The target was alanine--glyoxylate transaminase from Actinomycetota, possibly a single domain of the enzyme. Its site combined a helical edge, strands bearing basic and hydrophobic side chains, and loops containing glycine, leucine and proline. All structures and binding effects described here were computed, and none was measured.

Target sequence: MASTHALANLDYIEENELQHNAQRVGKFLFDGLKELEDRYDVVGEVRGKGLMIGIEMVKDGETKEPHPDGAVQVLEACKEQGLLIGKGGLYGNALRLAPPLIVTEEDAARAIETLDVAFGRVQEGVL

Starting 63-residue minibinder: MLLKDLTPEQLQEIYDNNYVEFYRLIQEQGAEIGDFFEDEDGNEYVTLYHDGKEYIIKLYPDH

Structure prediction before any mutation:
Amino acid sequence: MASTHALANLDYIEENELQHNAQRVGKFLFDGLKELEDRYDVVGEVRGKGLMIGIEMVKDGETKEPHPDGAVQVLEACKEQGLLIGKGGLYGNALRLAPPLIVTEEDAARAIETLDVAFGRVQEGVL
Amino acid sequence: MLLKDLTPEQLQEIYDNNYVEFYRLIQEQGAEIGDFFEDEDGNEYVTLYHDGKEYIIKLYPDH
């Protein structure tokens, strides 16, 4: 009887579910962050595909002047809420998200909410 | 499979054909996600750094 076929089917199913999850949750995350890009002038550009997403912090949407201090503020606010994200870019104003393959929509929604609050604080000009 | 043993073209092929394997490679082996950029035709790319080596991965275009 087909125990070997059952094991191969389990591997195939797992790989398909993870690929589908990355596509589905990645799109949910990207779309949510694009809404924040529209909402906050300090969010310059959101780029990415799947689970790899970059966010450029700017001082305003017209000049696109890099906002490295804003990126640091977002990074620290996220860390306080248990959301670990990366920072980089030539000017130190780029934020990077790369969640695990098993990320859920609920996890992504919490990340979007955390970033929404953080971007709002930067935009209010804590300085 | 070690990331350092792959050419940029081999890593691109893995990305194209098996995103889960691609993502596991970069996360498990600690590749750093660099810049996202576009070329003049609107194709999107991401740079990856690992062990002093740079990979440029073309992200799937919308068309």

Each round altered the baseline, the best design up to that point, and was compared with it. Substituted residues belong to the binder, and the partners they contact belong to the target.

Round 1 tested R24Y in helix 2, where arginine formed a salt bridge with target E15 and rested against L101. The variant was predicted to associate more readily and became the baseline. Y24 lost the bridge and only grazed L101, so the contacts did not explain the gain.

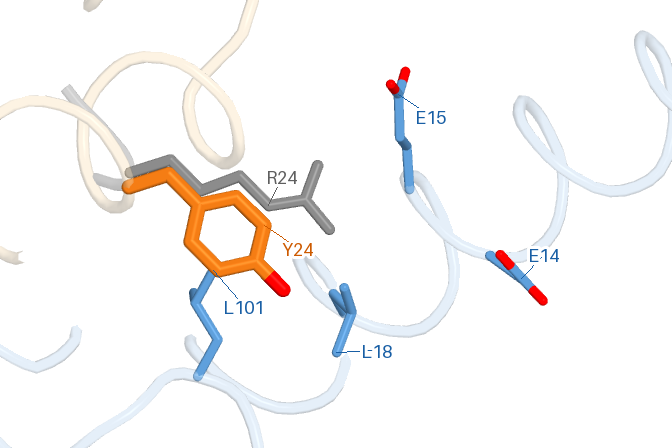
R24Y near target E15, L18 and L101, with the old side chain gray, the new one orange and target residues blue. These views use one predicted model apiece and draw its polar contacts as dashes; a bond that most other predictions lack is treated as absent in the text.

Round 2 combined Y23E+Y60L. Y23, in helix 2, lay against target L51, M52, A98, P99 and L101 and hydrogen-bonded to the A98 and P99 backbone; loop residue Y60 brushed K49. Predicted binding was far worse, and no reliable pose emerged. A carboxylate probably suited the nonpolar patch poorly, although Y23E was not tested alone.

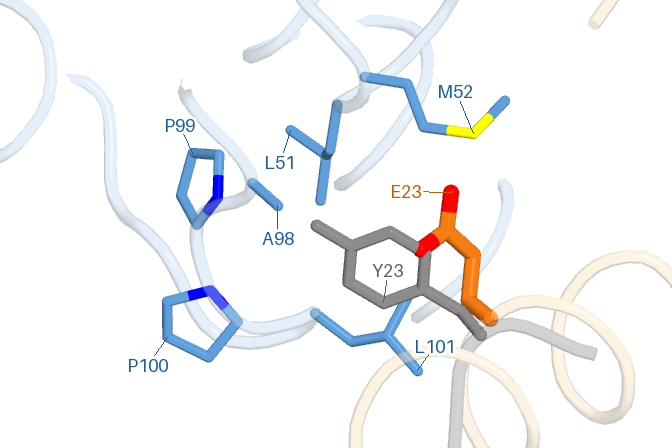
Y23E near target L51, M52, A98 and P99.

Round 3 introduced I33W in strand 1, where isoleucine contacted target M52 and R96 and made a backbone hydrogen bond to R96. Per the model, this probably lowered affinity sharply. W33 additionally reached L97 and A98, and binder F36 gained a backbone bond to R47, but binder E38 lost its R47 salt bridge. The bulky indole may have shifted the strand.

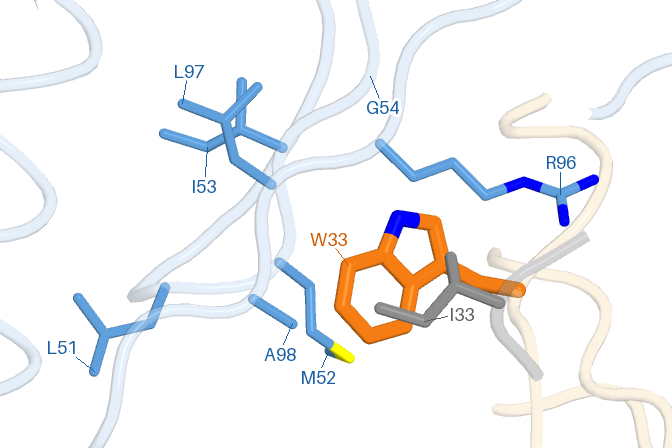
I33W near target M52, R96, L97 and A98.

Round 4 tested V46I in strand 2, where valine just reached target M52. The variant was predicted to associate far less readily. I46 settled against M52, but binder E44 lost its salt bridge to K49 and binder D62 its backbone bond to Q23. The extra carbon possibly disturbed the surrounding fit.

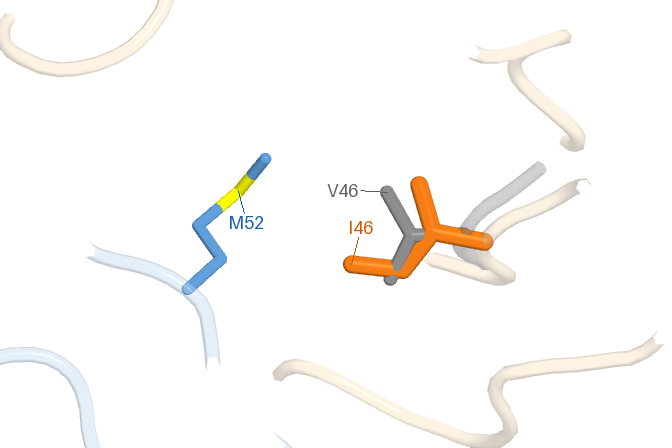
V46I beside target M52.

Round 5 made F36Y in strand 1, where phenylalanine covered target R47, G48, M52, I53 and G54. Modelled binding was far worse, with no dependable placement. Since only a hydroxyl was added, the ring's surroundings seemed to tolerate little extra size or polarity.

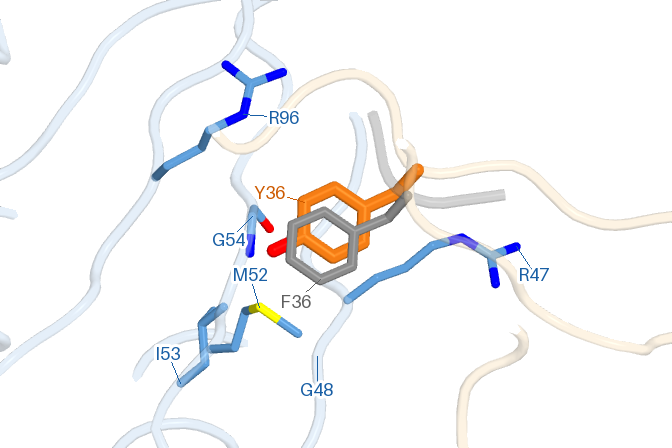
F36Y near target R47, G48, M52, I53 and G54.

Round 6 combined I33L+P61D+D62N. I33 contacted target M52 and R96; in the terminal loop, P61 grazed K49 and D62 made a backbone hydrogen bond to Q23. The model indicated higher affinity, and this became the baseline. Both backbone bonds persisted, L33 also reached A98, D61 formed a salt bridge with K49, and binder V46 met M52. Charge pairing and closer packing plausibly helped, but their shares were unresolved.

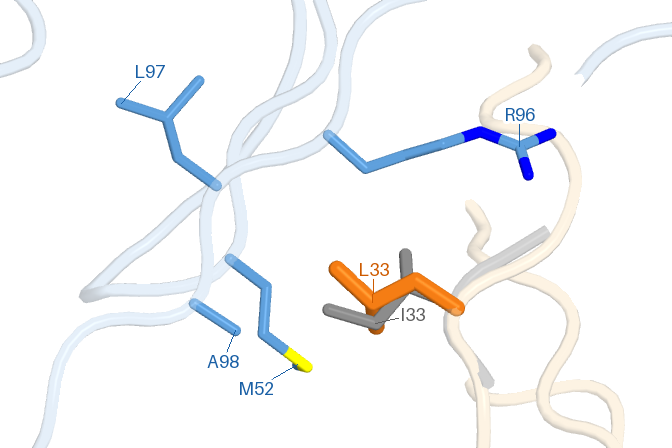
I33L near target M52, R96 and A98.

Round 7 paired F22R+F36W, replacing a helix 2 ring against target M52 and the strand 1 ring spanning R47, G48 and M52 to G54. Predicted association fell steeply, and no convincing pose was found. Either a charge beside methionine or an oversized ring could have been responsible.

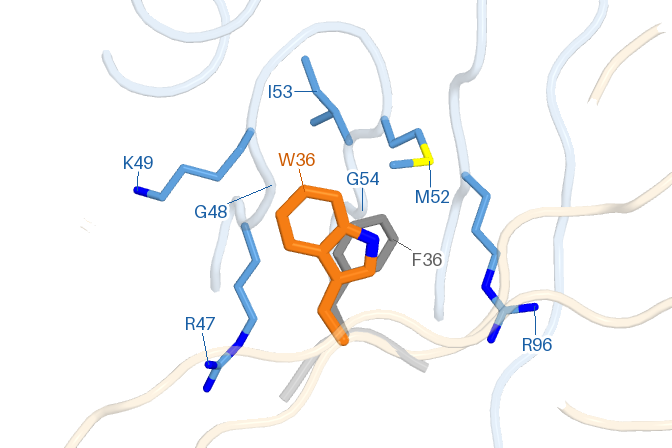
F36W overlaid on the baseline pose, near target R47, M52 and G54.

Round 8 tested Y24R+Y60D. Y24 by then leaned on target L18 and L101, while Y60 skimmed K49. The variant was predicted to bind better and became the baseline. R24 recovered the E15 salt bridge, D60 stayed marginal, and binder L59 gained contact with G48. Because round 1 had favored tyrosine at 24, the benefit may have come from added negative charge near K49, though Y60D was not isolated.

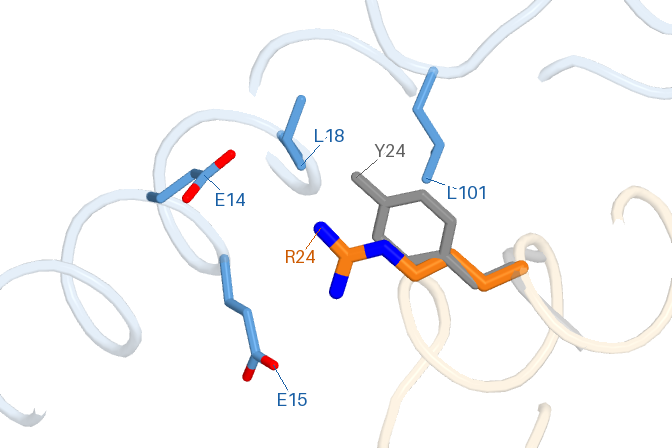
Y24R near target E15, L18 and L101.

Round 9 applied F36Y to the new baseline, where F36 still covered target R47, G48 and M52 to G54. Per the model, affinity probably dropped sharply. Y36 retained those contacts and hydrogen-bonded to the M52 and I53 backbone. Together with round 5, this suggested that such bonds did not repay the cost of accommodating and desolvating a hydroxyl.

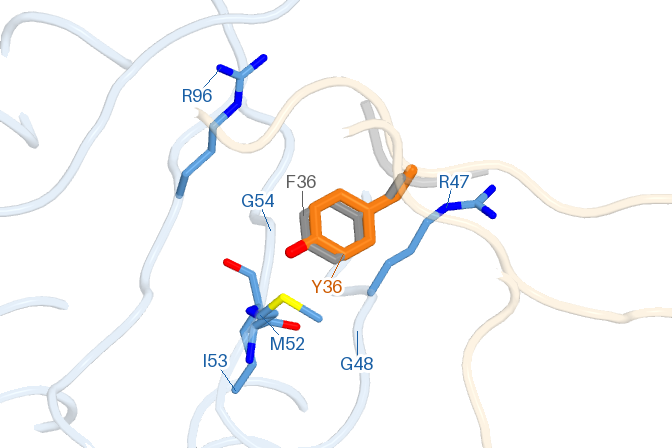
F36Y near target M52, I53 and G54.

Round 10 combined Y19L+D60W+H63L. Y19, in helix 2, contacted target Q19 and A22 and hydrogen-bonded to the L51 backbone; D60 brushed K49, and H63 bonded to G50 backbone to backbone. The variant was predicted to associate far less readily and could not be placed reliably. Losing the tyrosine hydroxyl was one possible cause, inseparable from the loop changes.

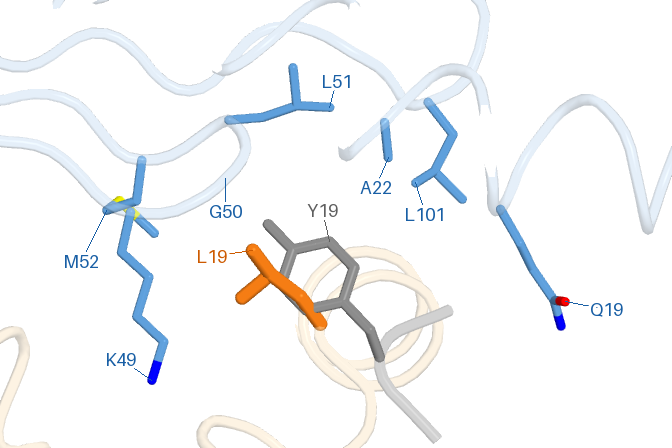
Y19L near target Q19, A22 and L51.

Round 11 tested V20Y+D35Y+L59E. V20, in helix 2, sat against target E15, L18 and Q19; D35, in strand 1, paired with R96; and loop residue L59 contacted G48 and K49. Computed binding was far worse. Y20 exchanged Q19 for L101, Y35 found no stable partner, and E59 hydrogen-bonded to the K49 backbone but left G48. The missing R96 salt bridge may have contributed.

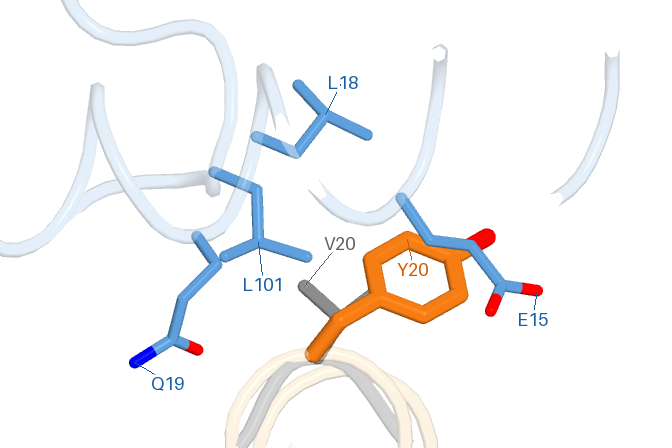
V20Y near target E15, L18, Q19 and L101.

Round 12 combined Y23W+F36T+D60Q. Y23 occupied the patch around target L51 and P99, F36 lay across G48 and M52, and D60 grazed K49. The model pointed to much lower affinity and gave no trustworthy pose. Enlarging one ring while removing another probably spoiled the fit, though no single cause was established.

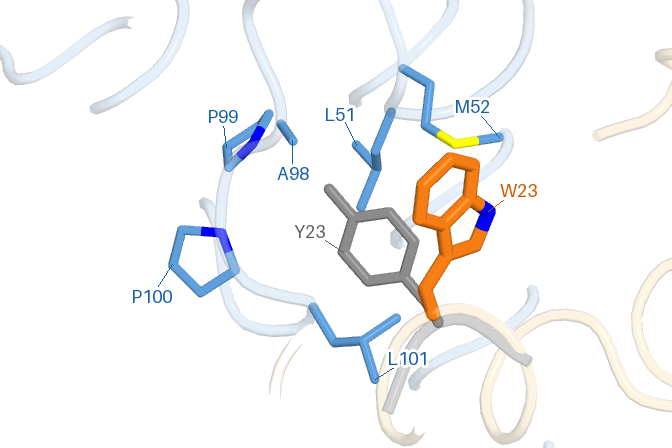
Y23W overlaid on the baseline pose, near target L51, M52, P99 and L101.

Round 13 paired L33E+D60Y. L33 contacted target M52 and R96, with a backbone bond to the latter, and D60 skimmed K49. Predicted association was far weaker. E33 touched only R96, without that bond or a salt bridge, and Y60 remained peripheral. Binder V20, Y23 and E44 each lost some packing, and binder E38 approached the like-charged target E45. Position 33 appeared to need a nonpolar side chain despite the nearby arginine.

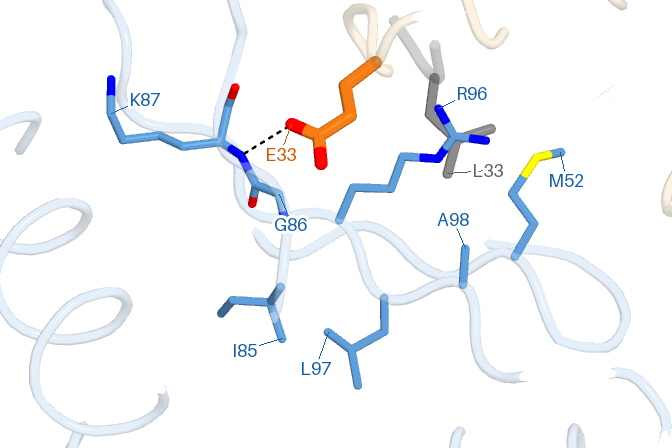
L33E near target M52, R96 and A98.

Round 14 made L33K+D35N+E38V in strand 1, where L33 met target M52 and R96, D35 paired with R96, and E38 paired with R47. The variant was predicted to bind far worse. The new side chains only brushed the target, and binder Y23 lost contact with P100. Removing acids and adding lysine likely mismatched this basic surface.

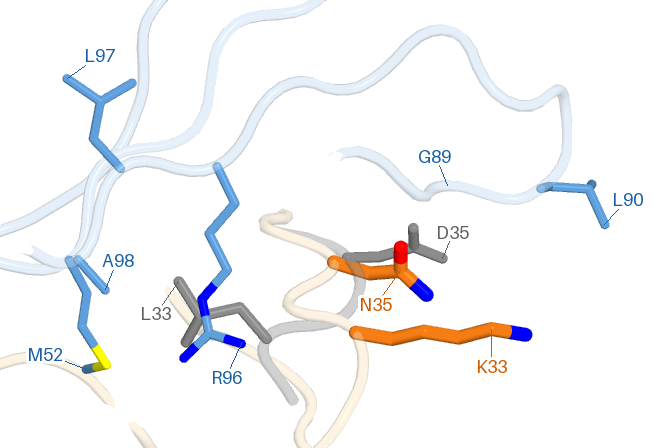
L33K+D35N near target M52, G89, L90 and R96.

Round 15 tested D61G, at the loop aspartate paired with target K49. Per the model, this probably lowered affinity. G61 scarcely reached K49, and packing by binder Y23, E44 and L59 diminished. This single change supported a role for D61, whether through charge or by steadying the loop.

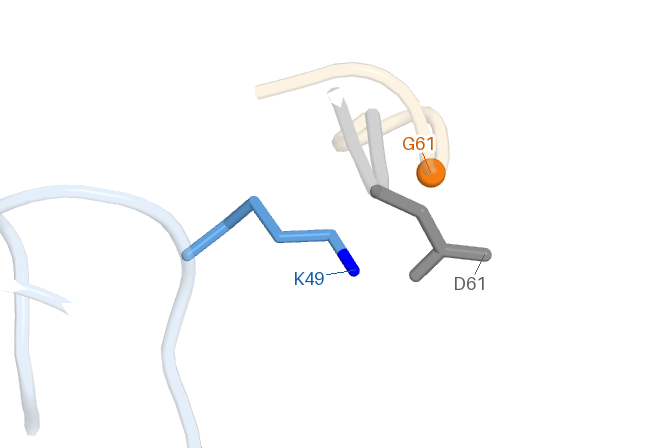
D61G beside target K49.

Round 16 combined L33I+D35E+D60P. L33 contacted target M52 and R96, D35 paired with R96, and D60 grazed K49. The variant was predicted to associate far less readily. I33 kept its packing without the R96 backbone bond, and E35 kept the salt bridge. P60 pressed against K49, which lost its bridges to binder E44 and D61; proline may have reshaped the loop.

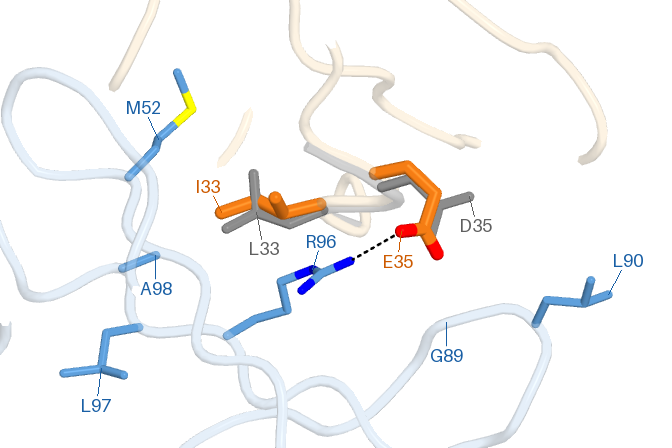
L33I+D35E near target M52 and R96.

Round 17 paired D35G+E44D, at acids in strands 1 and 2 that formed salt bridges with target R96 and K49, respectively. Modelled binding was worse. D44 preserved its bridge, whereas G35 hardly met R96, making that lost pairing or a more flexible strand the likelier cause.

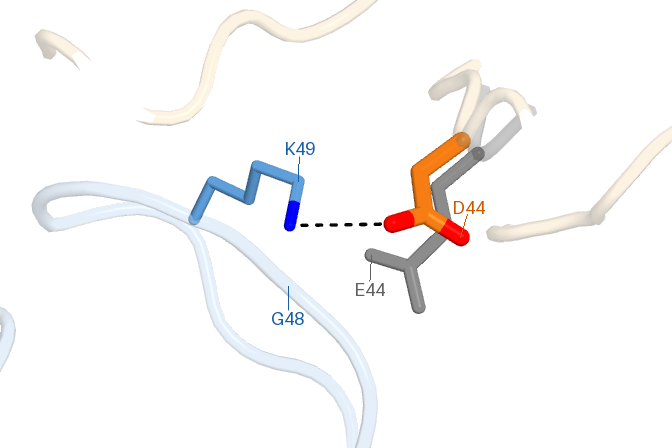
E44D near target G48 and K49.

The best design came from round 8 and carried I33L+Y60D+P61D+D62N, with R24 restored. It was predicted to bind far better than the start, with a confidently modelled interface.

Final sequence: MLLKDLTPEQLQEIYDNNYVEFYRLIQEQGAELGDFFEDEDGNEYVTLYHDGKEYIIKLDDNH

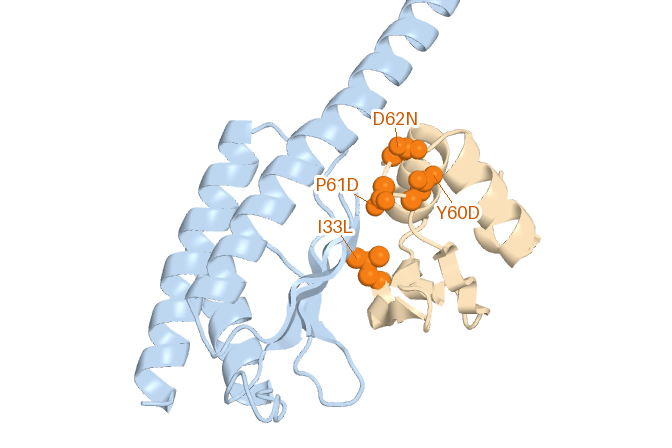
The final complex, with the target pale blue, the binder pale orange and side chains differing from the start as orange spheres.

Overall, the predictions favored close-fitting nonpolar contacts around target M52, flanked by acids. Binder F36 carried the clearest requirement, an unmodified phenyl ring. The best design also kept Y19 and Y23, whose hydroxyls could bond to target backbone, small V20, aromatic F22, and a medium aliphatic residue at 33, although several were varied only in combination. Acids at binder 35 and 38 matched target R96 and R47, and those at 44 and 61 matched K49. Position 24 accepted arginine or tyrosine.

The predictions disfavored extra bulk at binder 33, 36 and 46, and variants that placed charge at 22, 23 or 33 or broke the salt bridges to the target's basic residues. Added contacts alone did not ensure better predicted binding.